# Tuning an antibody against a PqqD family protein

The target is a PqqD family protein from Bacteroidota, or possibly one domain of it: MKLRKDLMLRNLGDEYVIIDPEQDMIDMSKVYTLNETAAFLWRELQGEEFSVATVTEVLLTYYNVDRAIAEADALRLVQDFERQGLLTE

The starting antibody Fv, with its heavy chain (HC) and light chain (LC) each numbered sequentially: VH: EVQLVESGGGLVQPGGSLRLSCAASGFTISGLFMHWVRQAPGKGLEWVASINVYDGSTSYADSVKGRFTISADTSKNTAYLQMNSLRAEDTAVYYCARSGGGSPRYQMKGLLFYWGQGTLVTVSS VL: DIQMTQSPSSLSASVGDRVTITCRASQSILKALAWYQQKPGKAPKLLIYSADRLQSGVPSRFSGSRSGTDFTLTISSLQPEDFATYYCQQGRSNPLTFGQGTKVEIK

The predicted pose of the binder on its target:
Amino acid sequence: MKLRKDLMLRNLGDEYVIIDPEQDMIDMSKVYTLNETAAFLWRELQGEEFSVATVTEVLLTYYNVDRAIAEADALRLVQDFERQGLLTE
Amino acid sequence: EVQLVESGGGLVQPGGSLRLSCAASGFTISGLFMHWVRQAPGKGLEWVASINVYDGSTSYADSVKGRFTISADTSKNTAYLQMNSLRAEDTAVYYCARSGGGSPRYQMKGLLFYWGQGTLVTVSS
Amino acid sequence: DIQMTQSPSSLSASVGDRVTITCRASQSILKALAWYQQKPGKAPKLLIYSADRLQSGVPSRFSGSRSGTDFTLTISSLQPEDFATYYCQQGRSNPLTFGQGTKVEIK
């Protein structure tokens, strides 16, 4: 799977948001926000073919986290990206 | 502005003890890794110790295990290095360093984003 | 333990030259590599993290790249202020380890 390349990551101080720059008006009830770790993953995965296993290994490489926790979080993140329409077909 | 300020260096005899402090400002040390790295005169960089400030877990270089203790006090936003049984080969500038940011569950562990100015420790008779 | 082998140990170059410093890891570290600059009497300063990402405030003449376990720091046009010693560092696993350093002297 791949991330959409037509989206922008914006830093809003305490958190990050994914913005579609083609939209004339942003619906604040549908803004998808990322914490710092998810924003780091978004940047690392840009332009890459990846899987849940890929995301898991990036988490284990850069962060102090148990494998089981990283696997569960990677799966949840990928499911959220898919649900929010952030992946290419 | 992220700032780290080391203090507590000085001249000490072999077998002596010294405690270094690393006062952090511009951020809170909670949820981060804090590190000590040393550099002997004219030599390269050597990692000494790390602490995960979230859960208190620590790690040490083999050359200092059993003699040095890294700790942190979140109420003072300060990390420490207690150095016991000092040897001449411990003579170095000691740098405090901070990891990259992350969430409470995810603390970036291995890259040293910000460094203090260093404090000199001299172990000599 | 992961050994970081850095080369050359020193080099001399003129202002405007392209400078390349290499670092090899003894085993895979993925992209968990940083490059630091250290000037005499001063603390190290992060230039590049995650092998190829430029730290905020670092001039764009600095760049990093990776091929497997081989890592490269490039200064595209050397400036007088780039006289320093450069270190690579792996952050994959403890003990965290540094290359031996490369002293860059301006001719």
């Amino acid at each position: 799977m791949k991330l959409r390349k037509d989206l922008m990551l914006r830093n809003l101080g305490d958190e990050y948001v994914i913005i579609d720059p083609e939209q004339d008006m942003i619906d604040m009830s549908k803004v998808y926000t990322l914490n710092e770790t998810a924003a780091f993953l978004w940047r690392e995965l840009q332009g890459e073919e990846f899987s849940v296993a890929t995301v898991t290994e990036v988490l284990l490489t850069y962060y102090n986290v148990d494998r089981a926790i990283a696997e569960a979080d990677a799966l949840r993140l990928v499911q959220d990206f898919e649900r929010q329409g952030l992946l290419t077909e | 502005e992220v700032q780290l300020v080391e203090s507590g260096g000085g001249l000490v005899q072999p077998g002596g003890s010294l405690r270094l402090s690393c006062a952090a400002s511009g951020f809170t040390i909670s949820g981060l890794f804090m590190h000590w790295v040393r550099q002997a005169p004219g030599k390269g960089l050597e990692w000494v110790a790390s602490i995960n400030v979230y859960d208190g877990s620590t790690s040490y270089a083999d050359s200092v295990k059993g003699r040095f203790t890294i700790s942190a006090d979140t109420s003072k936003n300060t990390a420490y290095l207690q150095m016991n049984s000092l040897r001449a080969e411990d003579t170095a500038v000691y740098y405090c360093a901070r990891s990259g940011g992350g969430s409470p569950r995810y603390q970036m562990k291995g890259l040293l984003f910000y460094w203090g100015q260093g404090t000199l420790v001299t172990v000599s008779s | 333990d992961i050994q970081m082998t850095q080369s050359p140990s020193s080099l001399s170059a003129s202002v405007g030259d392209r400078v390349t410093i290499t670092c090899r890891a003894s085993q895979s570290i993925l992209k968990a590599l940083a490059w630091y600059q250290q000037k005499p009497g001063k603390a190290p300063k992060l230039l590049i993290y995650s092998a190829d990402r430029l730290q905020s405030g670092v001039p764009s003449r600095f760049s990093g790249s990776r091929s497997g376990t081989d890592f490269t720091l490039t200064i595209s046009s050397l400036q007088p202020e780039d006289f320093a010693t450069y270190y690579c560092q792996q952050g994959r696993s403890n003990p965290l380890t540094f290359g031996q350093g490369t002293k860059v002297e301006i001719k």

All structures and binding effects here are computed estimates that only experiments could confirm.

## 1. HC S103→Y

The HC S103→Y variant's affinity probably sinks below that of the parent sequence, meaning the best design so far. HC S103 sits in CDR-H3, where its backbone hydrogen bonds to the target's T37. With tyrosine there, the antibody has no reliable predicted placement on the target. A backbone bond needs no particular side chain, so the trouble may be that the large ring disturbs how the loop sits. The serine stays.

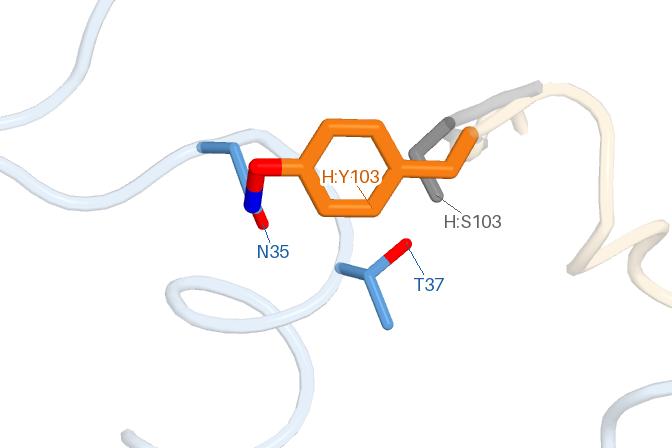
HC S103→Y near the target's N35 and T37, with the old side chain in gray, the new one in orange and target residues in blue. Each close-up shows one of several predicted models, with close polar atoms joined by dashes; the text follows the consensus of the predictions, so the two can differ.

## 2. HC K109→F

If HC K109→F is tested, it should come out behind the parent sequence. This CDR-H3 lysine hydrogen bonds to the backbone of target L60, pairs backbone to backbone with Y62, and rests against Y63 and N64. The variant's binding mode is uncertain. Phenylalanine has no amino group to offer a backbone carbonyl, which could explain the drop, and the change is set aside.

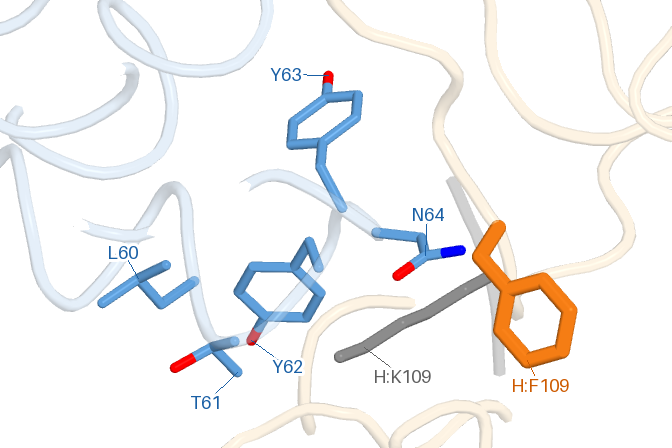
HC K109→F beside target residues L60 through N64.

## 3. HC Q107→I and HC M108→L

Given HC Q107→I and HC M108→L, the variant is expected to fall short of the parent sequence in binding the target. In CDR-H3, HC Q107 makes a backbone-to-backbone hydrogen bond with target N64, while HC M108 lies against the rings of F40, Y62 and Y63.

The new loop finds no dependable fit. Both replacements are branched and less adaptable, which might strain the backbone pairing or the packing against those rings. Either change could be responsible, and neither is kept.

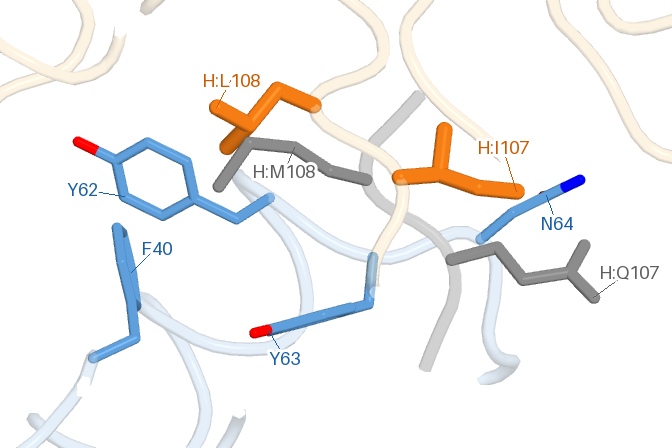
HC Q107→I and HC M108→L with the target's F40, Y62, Y63 and N64.

## 4. HC N52→L and HC K109→L

With HC N52→L and HC K109→L, affinity probably falls below the parent's. HC N52, in CDR-H2, only grazes target N64, whereas HC K109 is tied to the backbone of L60 and Y62. How the double variant would dock is unclear. Leucine, like phenylalanine, cannot replace lysine's side-chain hydrogen bond, though the change at HC 52 may also contribute. Both original residues remain.

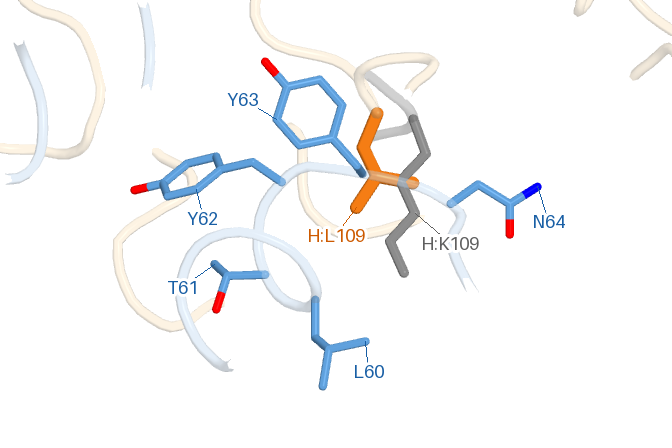
HC K109→L alongside the target's L60, T61, Y62, Y63 and N64.

## 5. HC G102→L and HC R105→L

Put to the test, HC G102→L with HC R105→L should trail the parent sequence. Both positions are in CDR-H3. HC G102 brushes target E36 and T37, and HC R105 lies against D73 and forms a salt bridge with it.

No convincing complex emerges for the variant. It gives up a charge pair and adds bulk where there was no side chain, and either could plausibly unsettle the loop. The parent is unchanged.

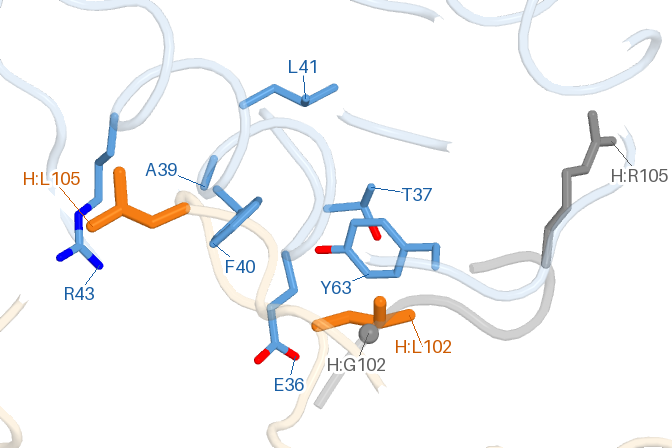
HC G102→L and HC R105→L overlaid on the earlier design's pose, near target residues including E36, T37, F40 and R43.

## 6. LC A32→I

The LC A32→I variant is expected to surpass the parent sequence in binding by a wide margin. The alanine, in CDR-L1, hardly reaches target T61 and Y62. Isoleucine extends far enough to pack against Y62, and likely fills spare room beside the ring with nonpolar surface.

The surrounding interface adjusts too. LC K31 gains a salt bridge to target E44, LC Y49 hydrogen bonds to E36, and HC K109 meets T61 while LC L30 loses its packing there. The benefit may therefore reflect better seating of the whole antibody. This variant becomes the parent sequence.

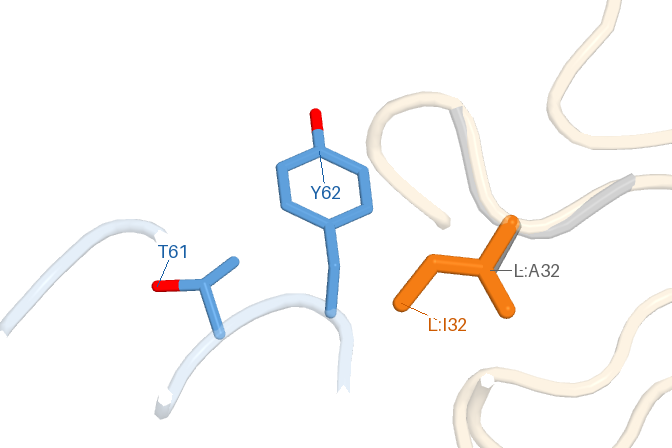
LC A32→I next to the target's T61 and Y62, with the old binder overlaid on the new pose.

## 7. HC Y106→P

The HC Y106→P variant's affinity probably drops far below the parent's. This CDR-H3 tyrosine nestles among target T37, L59, Y63, V65 and D73, and hydrogen bonds to D73. With proline, the predicted docking becomes unreliable. Losing both the broad ring and its hydroxyl is the likely cost, and proline also constrains the backbone. The tyrosine stays.

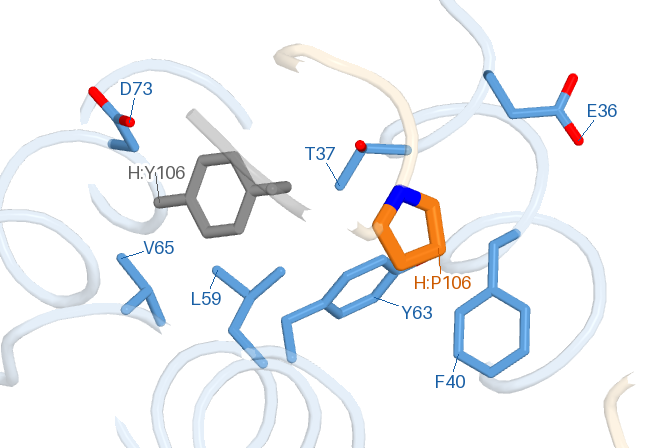
HC Y106→P overlaid on the earlier design's pose, among target residues including T37, L59, Y63, V65 and D73.

## 8. HC K109→T

If HC K109→T is tested, it should finish far behind the parent sequence. The lysine now runs along target T61, Y62 and Y63 while keeping its hydrogen bonds to the backbone of L60 and Y62. The threonine variant cannot be placed with confidence.

Threonine can donate a hydrogen bond, but it is much shorter. Taken with phenylalanine and leucine, this suggests that the position needs both reach and a polar tip. Lysine is retained.

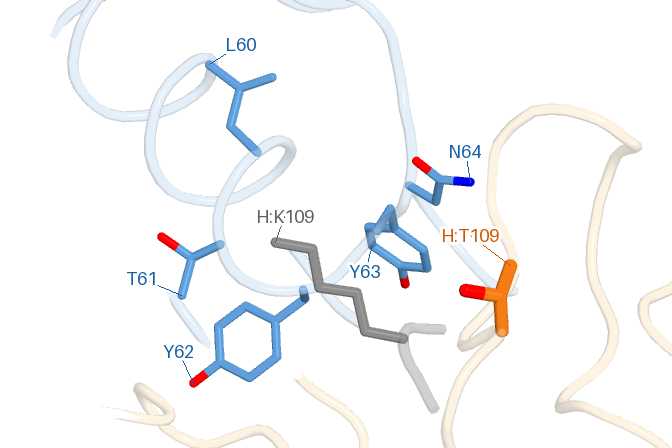
HC K109→T against the target's L60 to N64 stretch.

## 9. HC Y106→K

Given HC Y106→K, the variant is expected to fall well short of the parent in binding, and it is not kept. The change removes the ring lying against target T37, L59, Y63 and V65, and leaves no clear binding mode. Lysine could in principle pair with D73, but a thin, charged chain is probably a poor filler for this largely nonpolar spot.

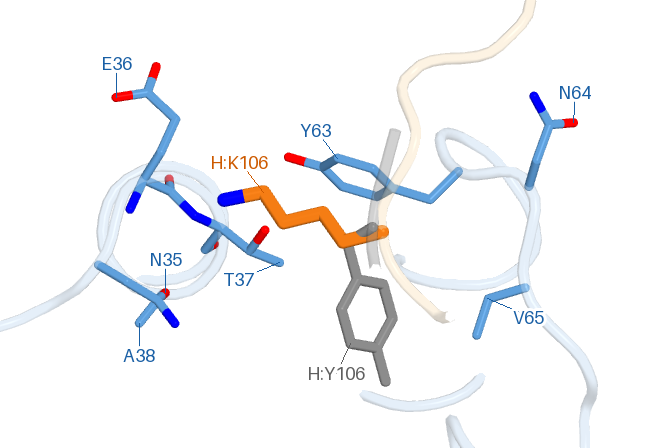
HC Y106→K overlaid on the earlier design's pose, near target residues including T37, Y63, N64 and V65.

## 10. LC L30→V and LC R53→Y

With LC L30→V and LC R53→Y, affinity probably rises above that of the parent sequence. In CDR-L1, the leucine only skims target T61 and Y62, while valine packs against both. In CDR-L2, the arginine sits against target R43, putting two positive charges together. Tyrosine removes that pairing, lies against F40, R43 and E44, and hydrogen bonds to E44.

There are apparent costs: LC D52 comes near the like-charged E44, HC M108 slips off Y62, and LC Y49 loses its bond to E36. Less repulsion at R43 and closer packing plausibly outweigh these, though the two changes' shares cannot be separated. Both carry forward.

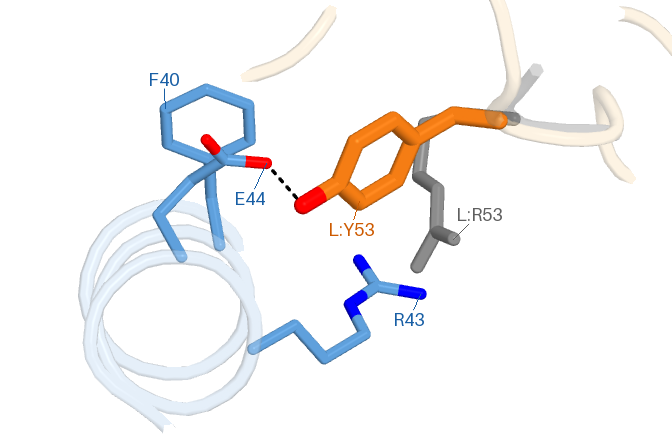
LC R53→Y with the target's F40, R43 and E44.

## 11. HC G102→S and HC M108→W

If HC G102→S and HC M108→W are tested together, they should come out ahead of the parent sequence. Where glycine made only glancing contact, serine rests on target E36 and hydrogen bonds to T37. Methionine reaches F40 and Y63, and tryptophan covers both plus Y62.

Nearby, HC R105 picks up target I69, LC I32 picks up T61, and the backbone of LC K31 bonds to Y62. HC K109 loses packing on T61 and Y62, and LC V30 on T61.

Leucine appeared at both HC 102 and HC 108 in earlier paired variants with weaker predicted binding. A small polar group may better suit T37, and a broad ring the aromatic cluster, but neither effect is isolated. Both changes join the parent sequence.

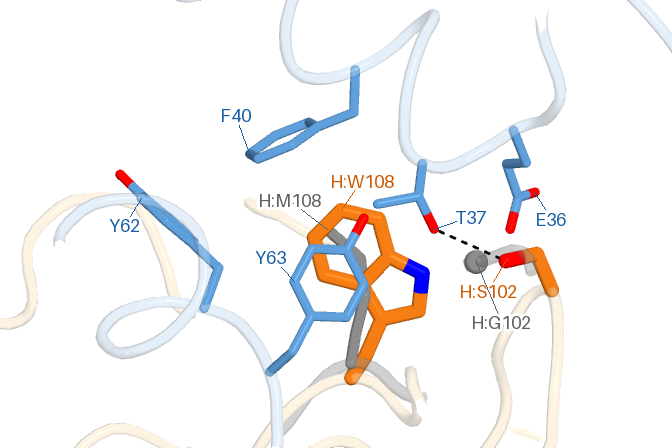
HC G102→S and HC M108→W with the target's E36, T37, F40, Y62 and Y63.

## 12. HC Y54→G

Given HC Y54→G, the variant is expected to roughly equal the parent in binding. Neither residue makes lasting contact with the target from this CDR-H2 position, which likely explains why removing a whole ring matters so little. With no clear gain, the tyrosine stays.

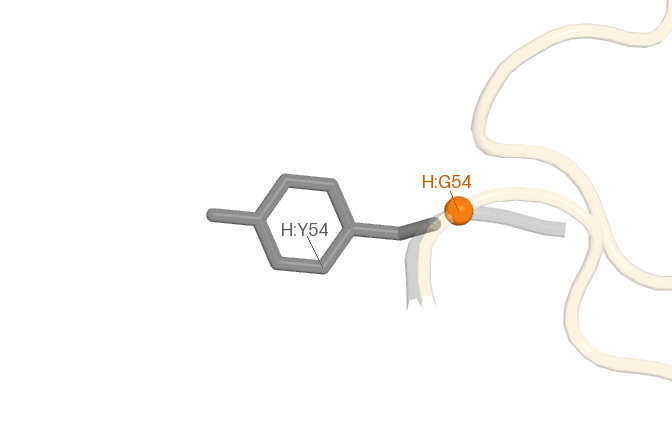
HC Y54→G, with no target residue close enough to draw.

## 13. HC L32→Y and HC S103→D

The affinity of the HC L32→Y and HC S103→D variant probably stays about level with the parent's. HC 32, in CDR-H1, holds no steady contact before or after. Neither does HC 103, whose starting bond to target T37 is already gone in this parent.

Elsewhere, HC Y106 gains contact with target I69 and HC S102 loses its hydrogen bond to T37, shifts that may offset each other. Neither change is adopted.

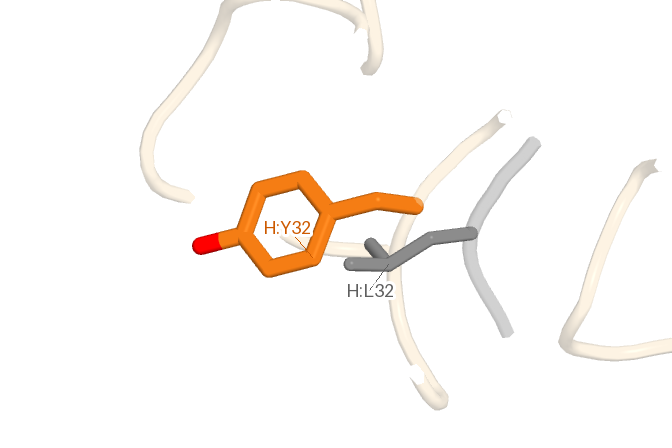
HC L32→Y, with no target residue near enough to appear.

## 14. HC Y106→R

In a test, HC Y106→R should land far behind the parent sequence, so the tyrosine remains. Its packing against target T37, L59, Y63 and V65 and its bond to D73 give way to an uncertain complex. Arginine has a flat tip and could pair with aspartate, yet it fares poorly, as proline and lysine do. The site seems to want an uncharged ring that both fills the space and donates a hydrogen bond.

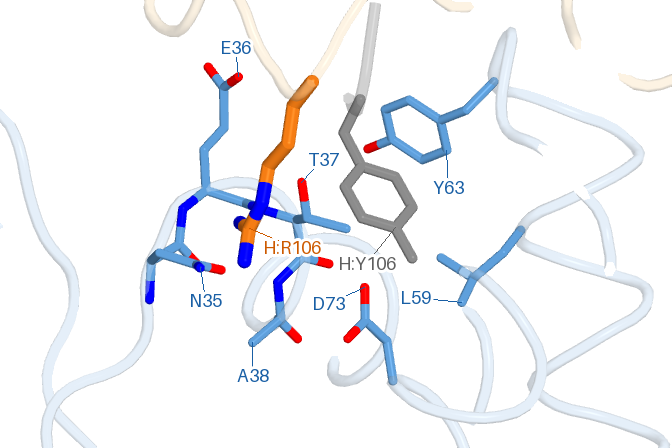
HC Y106→R overlaid on the earlier design's pose, near target residues including T37, L59, Y63 and D73.

## 15. LC V30→L and LC K31→R

Given LC V30→L and LC K31→R, the variant is expected to about match the parent in binding. At LC 30, either residue packs against target Y62. At LC 31, arginine preserves the salt bridge to E44 and the packing on Y62, and adds F40. It also approaches the positive R43 and lacks the backbone bond to Y62.

LC Y49 gains contact with target E36, while HC K109 and LC I32 lose their links to T61. The gains and losses appear to cancel, and the parent sequence stands.

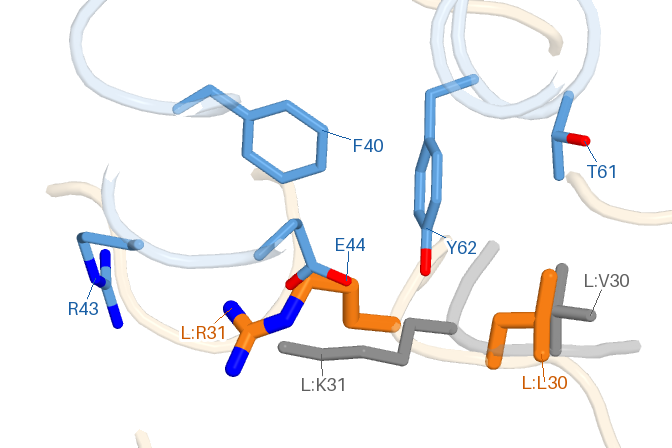
LC V30→L and LC K31→R with the target's F40, R43, E44, T61 and Y62.

## What this target wants

The best design is variant 11, which carries HC G102→S, HC M108→W, LC L30→V, LC A32→I and LC R53→Y. It has a confidently modelled interface and is predicted to bind far better than the starting antibody.

Its sequence is: VH: EVQLVESGGGLVQPGGSLRLSCAASGFTISGLFMHWVRQAPGKGLEWVASINVYDGSTSYADSVKGRFTISADTSKNTAYLQMNSLRAEDTAVYYCARSGGSSPRYQWKGLLFYWGQGTLVTVSS VL: DIQMTQSPSSLSASVGDRVTITCRASQSIVKILAWYQQKPGKAPKLLIYSADYLQSGVPSRFSGSRSGTDFTLTISSLQPEDFATYYCQQGRSNPLTFGQGTKVEIK

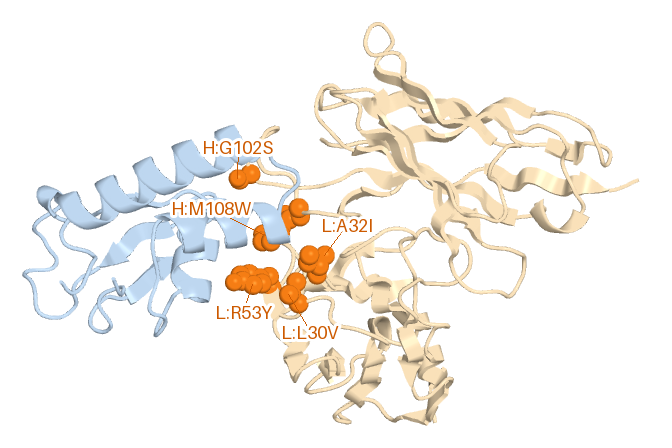
The final complex, with the target in pale blue, the antibody in pale orange and side chains that differ from the start as orange spheres.

The predictions favor a CDR-H3 held by two residues. HC 106 wants tyrosine, packed among target T37, L59, Y63 and V65 and bonded to D73. HC 109 wants lysine's length and polar tip to reach the backbone of L60 and T61. The backbones of HC 107 and HC 109 pair with target N64 and Y62, and HC F33 rests on N64.

Around the target's F40, Y62 and Y63, the predictions favor fuller nonpolar packing. Isoleucine at LC 32 is the clearest single gain. Tryptophan at HC 108 and valine at LC 30 also fit, as does a small hydrogen-bonding serine at HC 102 beside T37, though each is supported only as part of a pair. Near target R43 and E44, the favored arrangement is a neutral tyrosine at LC 53 and a positive side chain at LC 31 to meet E44.

The predictions argue against proline or a positive charge at HC 106, short or purely nonpolar side chains at HC 109, and probably a bulky ring at HC 103 or a positive charge right against target R43. Changes at positions that stay clear of the target, such as HC 32 and HC 54, are expected to offer little.